# Designing a minibinder for Immunity protein 22, one mutant at a time

The target is Immunity protein 22 from a Chitinophagaceae bacterium, or possibly one domain of it: MTQLSAFWLARFDNEQDLINYIEYHHDAAGNATCPFDAALGGHGYDADYLECVYTDPEDLVHETGDFSYAEHFGAALQEKVQAIGGEWNTLLMLTARKGAYNDFLFGAEPAESPAPHLRFVESFVYEVTEQEDGIN

The starting design is a 92-residue minibinder: MLLKGEKLKITNKEYDEENKSLKIEMESKEGIKLTIEVKDNKLSIRQKGPLNFEIKISVSKEEKEKIIEELLESKEGIKEFLEKYGFDVEIV

Folding the sequences together gives this model.
Amino acid sequence: MTQLSAFWLARFDNEQDLINYIEYHHDAAGNATCPFDAALGGHGYDADYLECVYTDPEDLVHETGDFSYAEHFGAALQEKVQAIGGEWNTLLMLTARKGAYNDFLFGAEPAESPAPHLRFVESFVYEVTEQEDGIN
Amino acid sequence: MLLKGEKLKITNKEYDEENKSLKIEMESKEGIKLTIEVKDNKLSIRQKGPLNFEIKISVSKEEKEKIIEELLESKEGIKEFLEKYGFDVEIV
Repeated sequence: MTQLSAFWLARFDNEQDLINYIEYHHDAAGNATCPFDAALGGHGYDADYLECVYTDPEDLVHETGDFSYAEHFGAALQEKVQAIGGEWNTLLMLTARKGAYNDFLFGAEPAESPAPHLRFVESFVYEVTEQEDGIN
Repeated sequence: MLLKGEKLKITNKEYDEENKSLKIEMESKEGIKLTIEVKDNKLSIRQKGPLNFEIKISVSKEEKEKIIEELLESKEGIKEFLEKYGFDVEIV
């Protein structure tokens, strides 16, 4: 099964600002929206496949191995994060499966924004087995 | 999305008075897990499902001791602590 994990670095002044960025809220019309979904093009990503870490900037590079499926990309992700450098306190991962959840990520342009300071890192494409997925 | 209105049951509580570390594991009926850990001058709050989310920040020795005291006091103390980080839950 073909999967993709897309990664972004971000910087928030506090954890509540991160929560406000990724958490869906209902607008006046009752639609669920959030700023991160808007930054991705308003596709309505499935938050079950969003993972994020909010930590001290000096520790962020050491958290790259704690994401789901990190055996496929963790070393490459860590090298990319180190090479980018800077004062990032957040790492966001959104996972897609081809022909299934968050499929738009296979064709999407990277989202970046100066506010919040959102920097695209890379999308990693990899294959998962039925055993690795934990679904039978 | 962060837990809103969920009822969580404490499934594990480990306090090490010598090292001043505390771990509280909680779970909803749906299998959503929330873990609070205070160790090595770090506060970690981790949610598994439907959103996988972790806060992991440095805390001073004074902050650590206040957090541990609040979390050990009562289920209401745990609820109030989690509200500071955007979680709106009931501890059952």

The site combines a target strand running from Leu50 to Thr55 with a helical face carrying Glu15, Leu18, Ile19 and Ile22. Acidic target residues lie around it, including Glu23, Asp56, Asp59, Glu63 and Asp66. The binder's fifth strand pairs with the target strand through backbone hydrogen bonds.

All structures and binding effects here are computed, not measured. Each mutant is compared with its parent, the best design up to that point.

## 1. Glu73

The first mutant has lysine in place of Glu73, a residue in the binder's first helix with no lasting target contact. Predicted binding is essentially unchanged, so the parent stays. Lys73 finds no partner either, although binder Met1 now rests against target Glu23. The charge reversal is probably too far from the interface to matter.

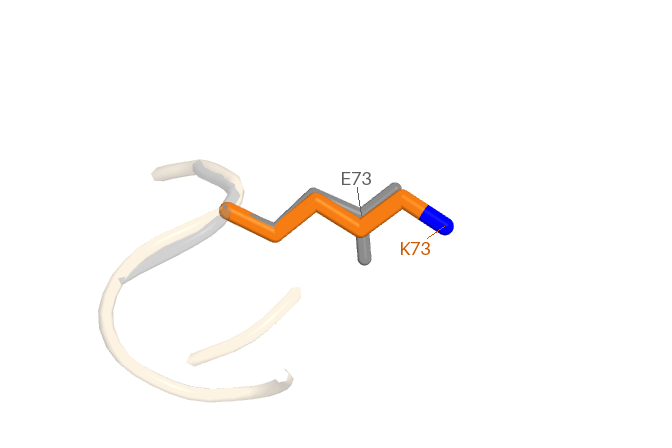
Lysine in place of Glu73, old side chain gray and new one orange, with no target residue (blue in other close-ups) near enough to draw. The close-ups each come from a single predicted structure, whose polar contacts are dashed; the text goes by what most predictions agree on, which may be fewer bonds.

## 2. Ser58

Alanine goes in place of Ser58, which ends the binder's pairing strand and hydrogen-bonds to target Asp56 through both backbone and side chain. This is predicted to weaken binding and is dropped. The model cannot place the mutant reliably, so there are no new contacts to read. Losing the hydroxyl may loosen this end of the strand.

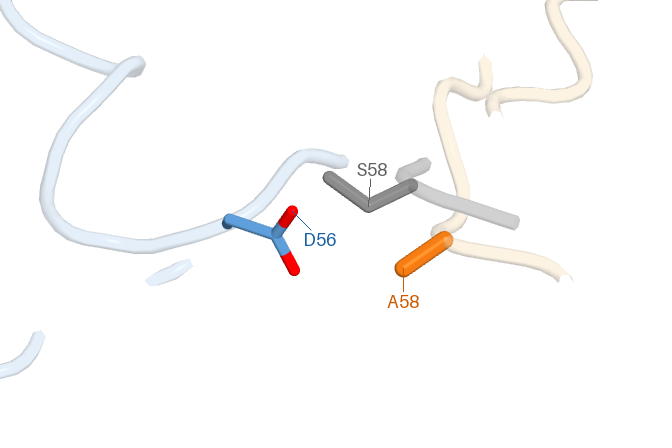
Alanine in place of Ser58, with target Asp56.

## 3. Leu2 and Ser58

This mutant combines tyrosine in place of Leu2, a loop residue lying against target Ile19, with isoleucine in place of Ser58, the partner of target Asp56. It is predicted to bind worse and is set aside. Again, no trustworthy pose emerges. Isoleucine, like alanine, has no side-chain hydrogen bond to offer, but the tyrosine could also be responsible.

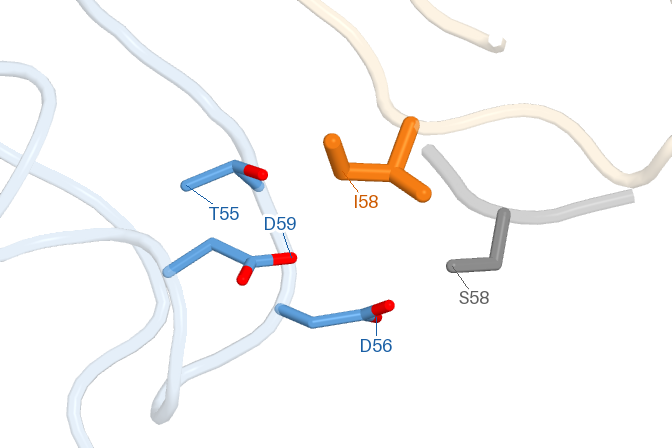
Isoleucine in place of Ser58, with target Thr55, Asp56 and Asp59.

## 4. Pro50

Binder Pro50, in the loop before the pairing strand, only grazes target Ala47 and Asp48. With alanine in its place, predicted binding stays about level and the parent is retained. Ala50 just brushes target Asp48, suggesting that the proline ring adds little.

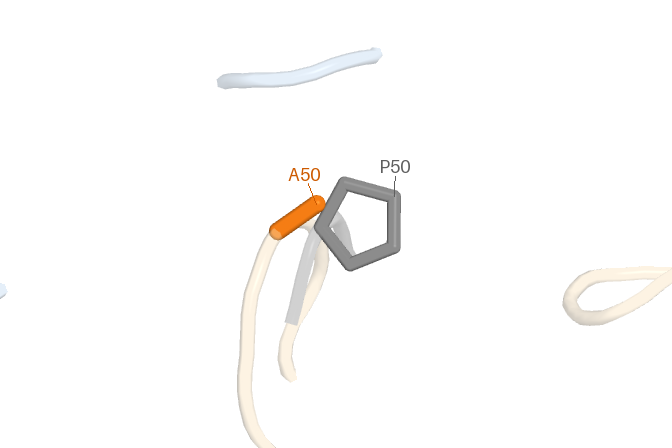
Alanine in place of Pro50, with no target residue close enough to show.

## 5. Met1

Next comes serine in place of Met1, the binder's N-terminal residue, which makes only glancing contact with target Glu23. The mutation is predicted to strengthen binding greatly, and this mutant becomes the parent.

The backbone of Ser1 hydrogen-bonds to Glu23, while binder Lys4 now lies against the same glutamate and forms a salt bridge with it. A small polar residue plausibly lets the terminus settle beside the carboxylate more easily than a long hydrophobic one does.

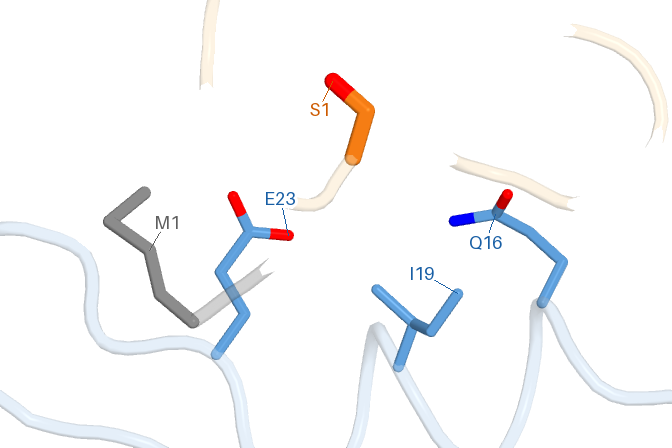
Serine in place of Met1, with target Gln16, Ile19 and Glu23.

## 6. Leu2 and Lys4

Here the binder has isoleucine in place of Leu2, which contacts target Ile19, and leucine in place of Lys4, which pairs with target Glu23. The mutant is predicted to bind much worse and is discarded.

Ile2 still reaches Ile19, but Leu4 has no stable contact and the pose shifts. Binder Ser1 loses its bond to Glu23, which binder Leu51 now touches, and binder Asn52 loses contact with target Leu50 and Glu51. The missing salt bridge is a likely contributor, though neither mutation is tested alone.

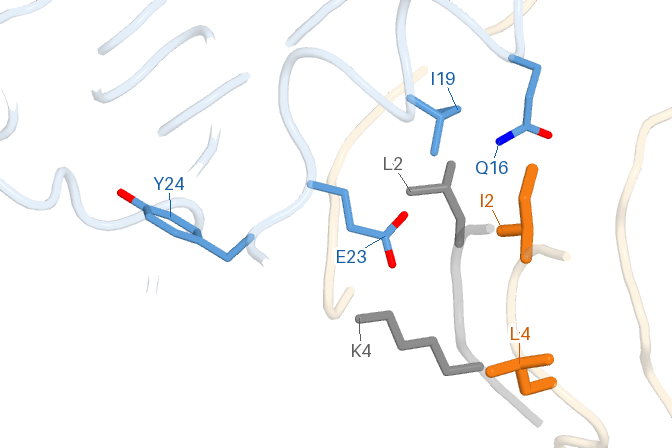
Isoleucine in place of Leu2 and leucine in place of Lys4, with target Gln16, Ile19, Glu23 and Tyr24.

## 7. Glu54

This mutant puts lysine in place of Glu54, midway along the binder's pairing strand. The glutamate makes backbone hydrogen bonds with target Cys52 and Tyr54, touches Val53, and sits near the like charge of Glu63. The swap is predicted to strengthen binding, so it is carried forward.

Lys54 keeps the backbone bonds and forms salt bridges with target Glu63 and Asp66. Turning repulsion into attraction is the likely explanation. Binder Arg46 also pairs with Asp66 now, and binder Pro50 and Leu51 settle against target Asp48 and Leu50, respectively.

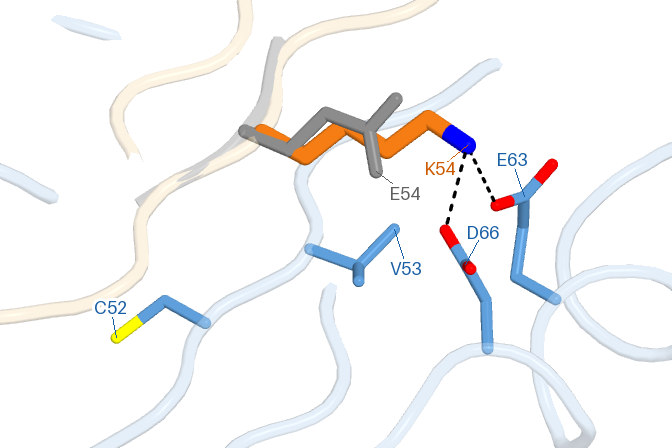
Lysine in place of Glu54, with target Cys52, Val53, Glu63 and Asp66.

## 8. Ser1 and Lys56

The mutations are glutamate in place of Ser1, whose backbone binds target Glu23, and glutamine in place of Lys56, which has backbone bonds to target Tyr54 and Thr55 and a salt bridge to Glu63. Together they are predicted to weaken binding, and neither is kept.

Glu1 retains the backbone bond. Gln56 keeps the strand pairing and adds hydrogen bonds to target Thr55, Asp56 and Glu63, but the salt bridge is gone. Binder Lys42 also loses a bridge to Asp56, and binder Pro50 and Leu51 lose their recent packing. Both mutations make the binder more negative against an acidic surface, so either could be costly.

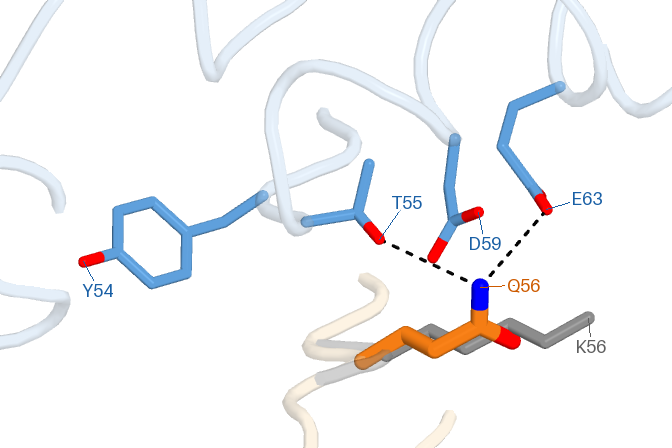
Glutamine in place of Lys56, with target Tyr54, Thr55, Asp59 and Glu63.

## 9. Asn52 and Ile57

On the pairing strand, lysine goes in place of Asn52 and leucine in place of Ile57. Asn52 has backbone bonds to target Leu50 and Cys52 and leans on Glu51, while Ile57 lies against target Tyr54. This mutant is predicted to bind better and takes over as parent.

Lys52 preserves those contacts and adds a hydrogen bond to target Ser68. Leu57 covers target Thr55 as well as Tyr54, while binder Pro50 eases away from target Asp48. The lysine's reach and charge, the leucine's shape, or both may account for the gain.

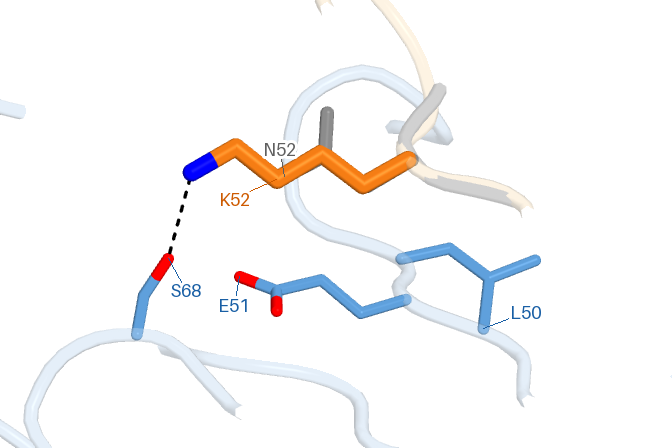
Lysine in place of Asn52, with target Leu50, Glu51 and Ser68.

## 10. Lys52 and Phe53

Asparagine returns in place of Lys52, the partner of target Ser68, alongside leucine in place of Phe53, which nestles among target Leu18, Ile19, Ile22 and Cys52. Predicted binding hardly changes, and the parent stands.

The Ser68 bond disappears, Leu53 touches only Cys52, and binder Leu51 lets go of target Leu50. The contacts do not explain why these losses cost so little, but the result argues against crediting Lys52 alone for the previous gain.

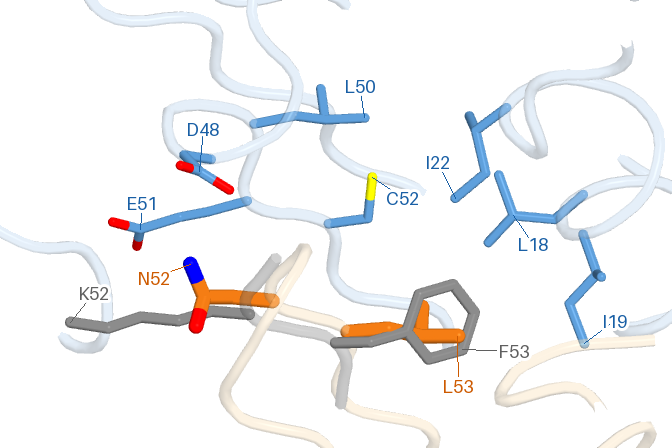
Asparagine in place of Lys52 and leucine in place of Phe53, with target Leu18, Ile19, Ile22, Asp48, Leu50, Glu51 and Cys52.

## 11. Phe53

Now the binder has glutamine in place of Phe53, the ring in the target's hydrophobic patch between helix and strand. This is predicted to weaken binding sharply and is not adopted.

Gln53 touches only target Cys52, just as leucine does, so contacts alone cannot separate them. Polarity probably does: an amide in this greasy spot gives up water without gaining good hydrogen-bond partners.

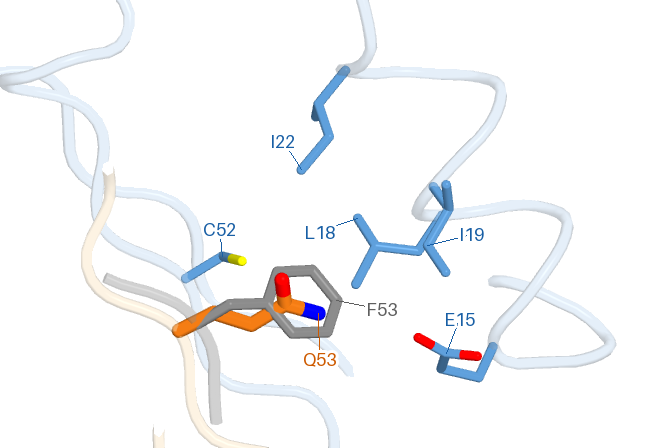
Glutamine in place of Phe53, with target Glu15, Leu18, Ile19, Ile22 and Cys52.

## 12. Leu2

With phenylalanine in place of Leu2, the binder residue resting on target Ile19, the design is predicted to bind worse, so leucine stays. Phe2 reaches both Ile19 and Ile22 of the target, but binder Phe53 loses Ile19. The larger ring may be competing for surface that the binder already covers.

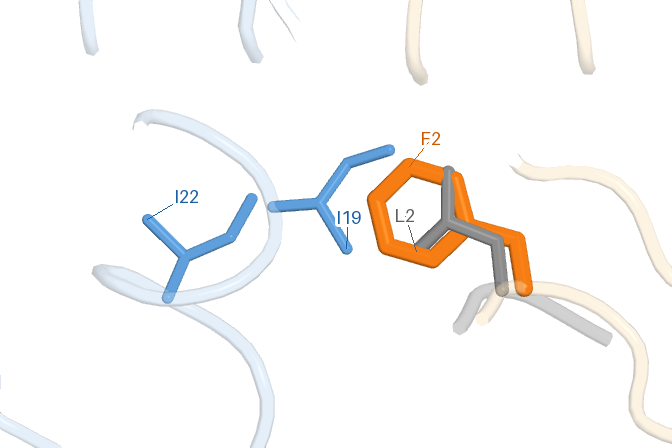
Phenylalanine in place of Leu2, with target Ile19 and Ile22.

## 13. Ile55 and Lys84

This mutant has tryptophan in place of Ile55, a strand residue touching target Glu15 and Tyr54, and methionine in place of Lys84, which skims Glu15 from the binder's second helix. The pair is predicted to weaken binding severely and is left behind.

Trp55 extends to target Leu18 and Ile19, while Met84 makes no lasting contact. Binder Leu2 and Phe53 both lose Ile19, and binder Lys52 loses its backbone bond to target Leu50. Crowding by the indole seems likely, although removing a positive charge near Glu15 may contribute.

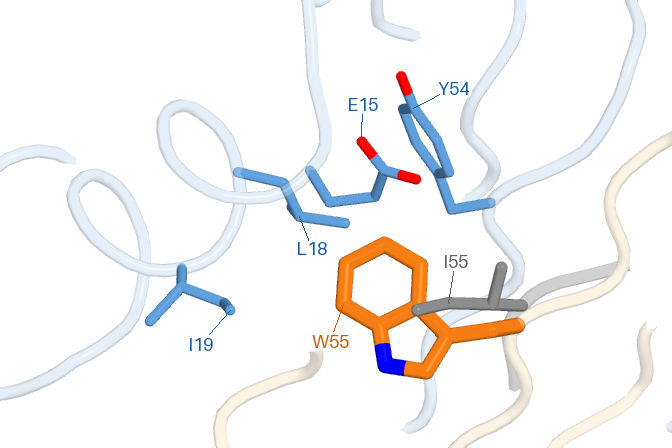
Tryptophan in place of Ile55, with target Glu15, Leu18, Ile19 and Tyr54.

## 14. Phe53

Leucine in place of Phe53 now comes alone, replacing the ring that meets target Leu18, Ile19, Ile22 and Cys52. The mutant is predicted to bind about as well as the parent, which is kept. Leu53 contacts only Cys52, and binder Lys52 gains a salt bridge with target Glu51. Set beside glutamine, this suggests that hydrophobicity matters more here than aromaticity.

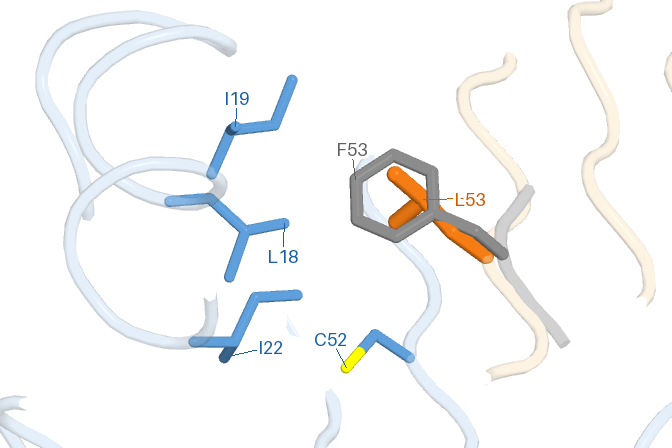
Leucine in place of Phe53, with target Leu18, Ile19, Ile22 and Cys52.

## 15. Asn41

Aspartate goes in place of Asn41, a binder loop residue with no regular target partner. There is no appreciable change in predicted binding, and the parent remains. Asp41 also stays clear of the target, which is presumably why its negative charge is tolerated.

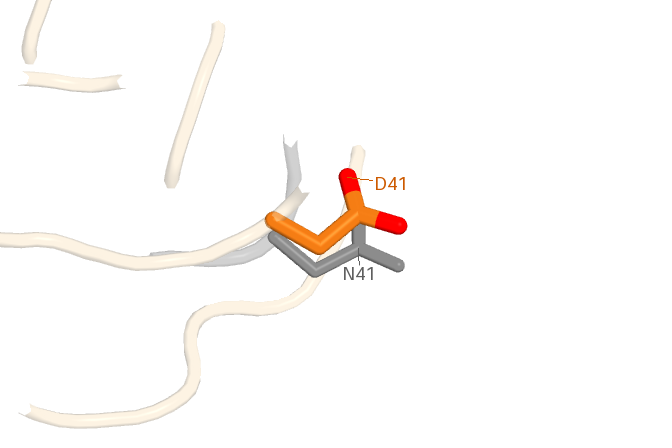
Aspartate in place of Asn41, with no target residue within drawing range.

## 16. Pro50

The mutation is glycine in place of Pro50, which in this parent lightly touches target Asp48. Predicted binding holds steady, so the proline stays. Gly50 merely skirts target Ala47 and Asp48. As with alanine, the interface seems not to depend on a rigid ring here.

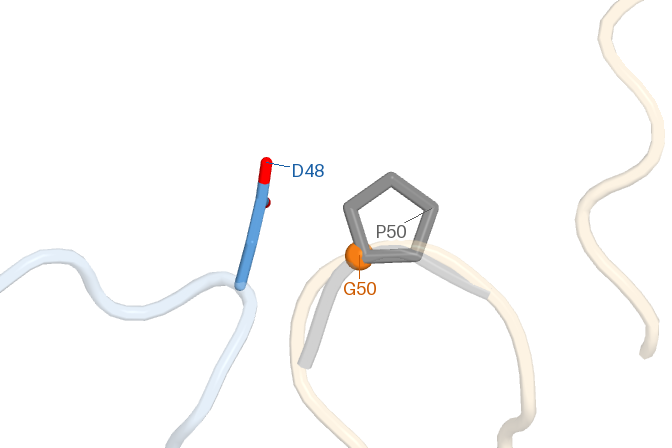
Glycine in place of Pro50, with target Asp48.

## 17. Ser58

Here asparagine goes in place of Ser58, the binder's hydrogen-bond partner for target Asp56. It is predicted to bind much like the parent and does not replace it. Asn58 keeps the bonds to Asp56, rests against it, and adds a hydrogen bond to target Glu58. Given the alanine result, a side chain that donates a hydrogen bond appears to be what counts.

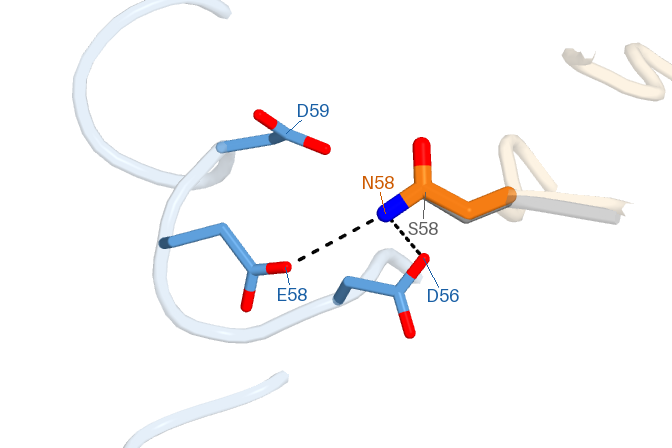
Asparagine in place of Ser58, with target Asp56, Glu58 and Asp59.

## 18. Arg46

This mutant carries glutamate in place of Arg46, which reaches from the binder's fourth strand to form a salt bridge with target Asp66. Predicted binding is about the same, and the parent is kept.

Glu46 now sits near a like charge, and binder Lys52 trades its bond to target Ser68 for a salt bridge with target Glu51. That may compensate, or the arginine's bridge may be worth little. The contacts do not settle it.

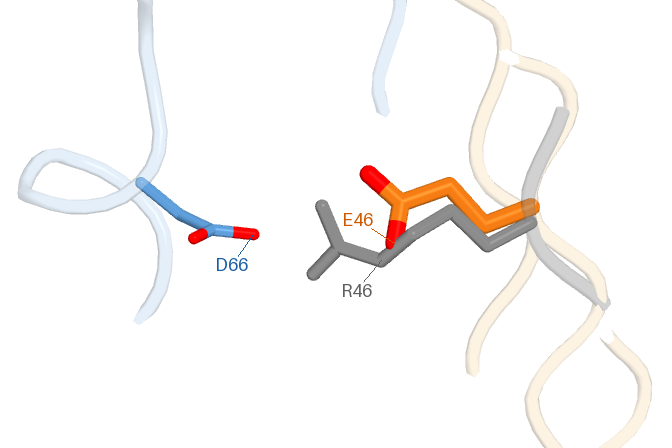
Glutamate in place of Arg46, with target Asp66.

## What this target wants

The best design overall is mutant 9: SLLKGEKLKITNKEYDEENKSLKIEMESKEGIKLTIEVKDNKLSIRQKGPLKFKIKLSVSKEEKEKIIEELLESKEGIKEFLEKYGFDVEIV

It has serine in place of Met1, lysine in place of both Asn52 and Glu54, and leucine in place of Ile57. It is predicted to bind far better than the starting design, with a confidently modelled interface.

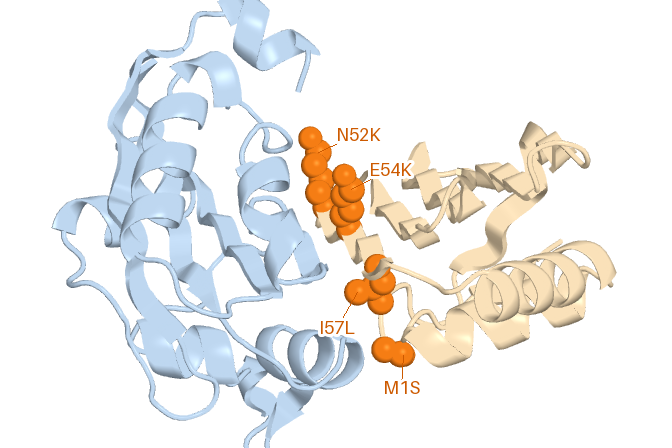
The final complex, with the target pale blue, the binder pale orange and side chains that differ from the start as orange spheres.

The predictions favor a binder strand, residues 52 to 58, paired with the target's strand. Lysine suits position 54, facing target Glu63 and Asp66, and position 58 prefers a hydrogen-bond donor such as serine or asparagine for target Asp56. At the N-terminus, they favor serine over methionine beside target Glu23. Lys4 and Lys56 look worth keeping, though each is only replaced alongside another mutation.

Against the target's hydrophobic patch, the predictions favor phenylalanine or leucine at binder position 53, supported by Leu2 and Ile55, with Leu57 over target Tyr54 and Thr55. Binder positions 41, 46, 50 and 73 tolerate the substitutions tried.

Avoid a polar residue such as glutamine at 53, an acid at 54, a nonpolar residue at 58, and aromatic bulk at 2 and probably 55, where extra contacts come at the expense of their neighbors.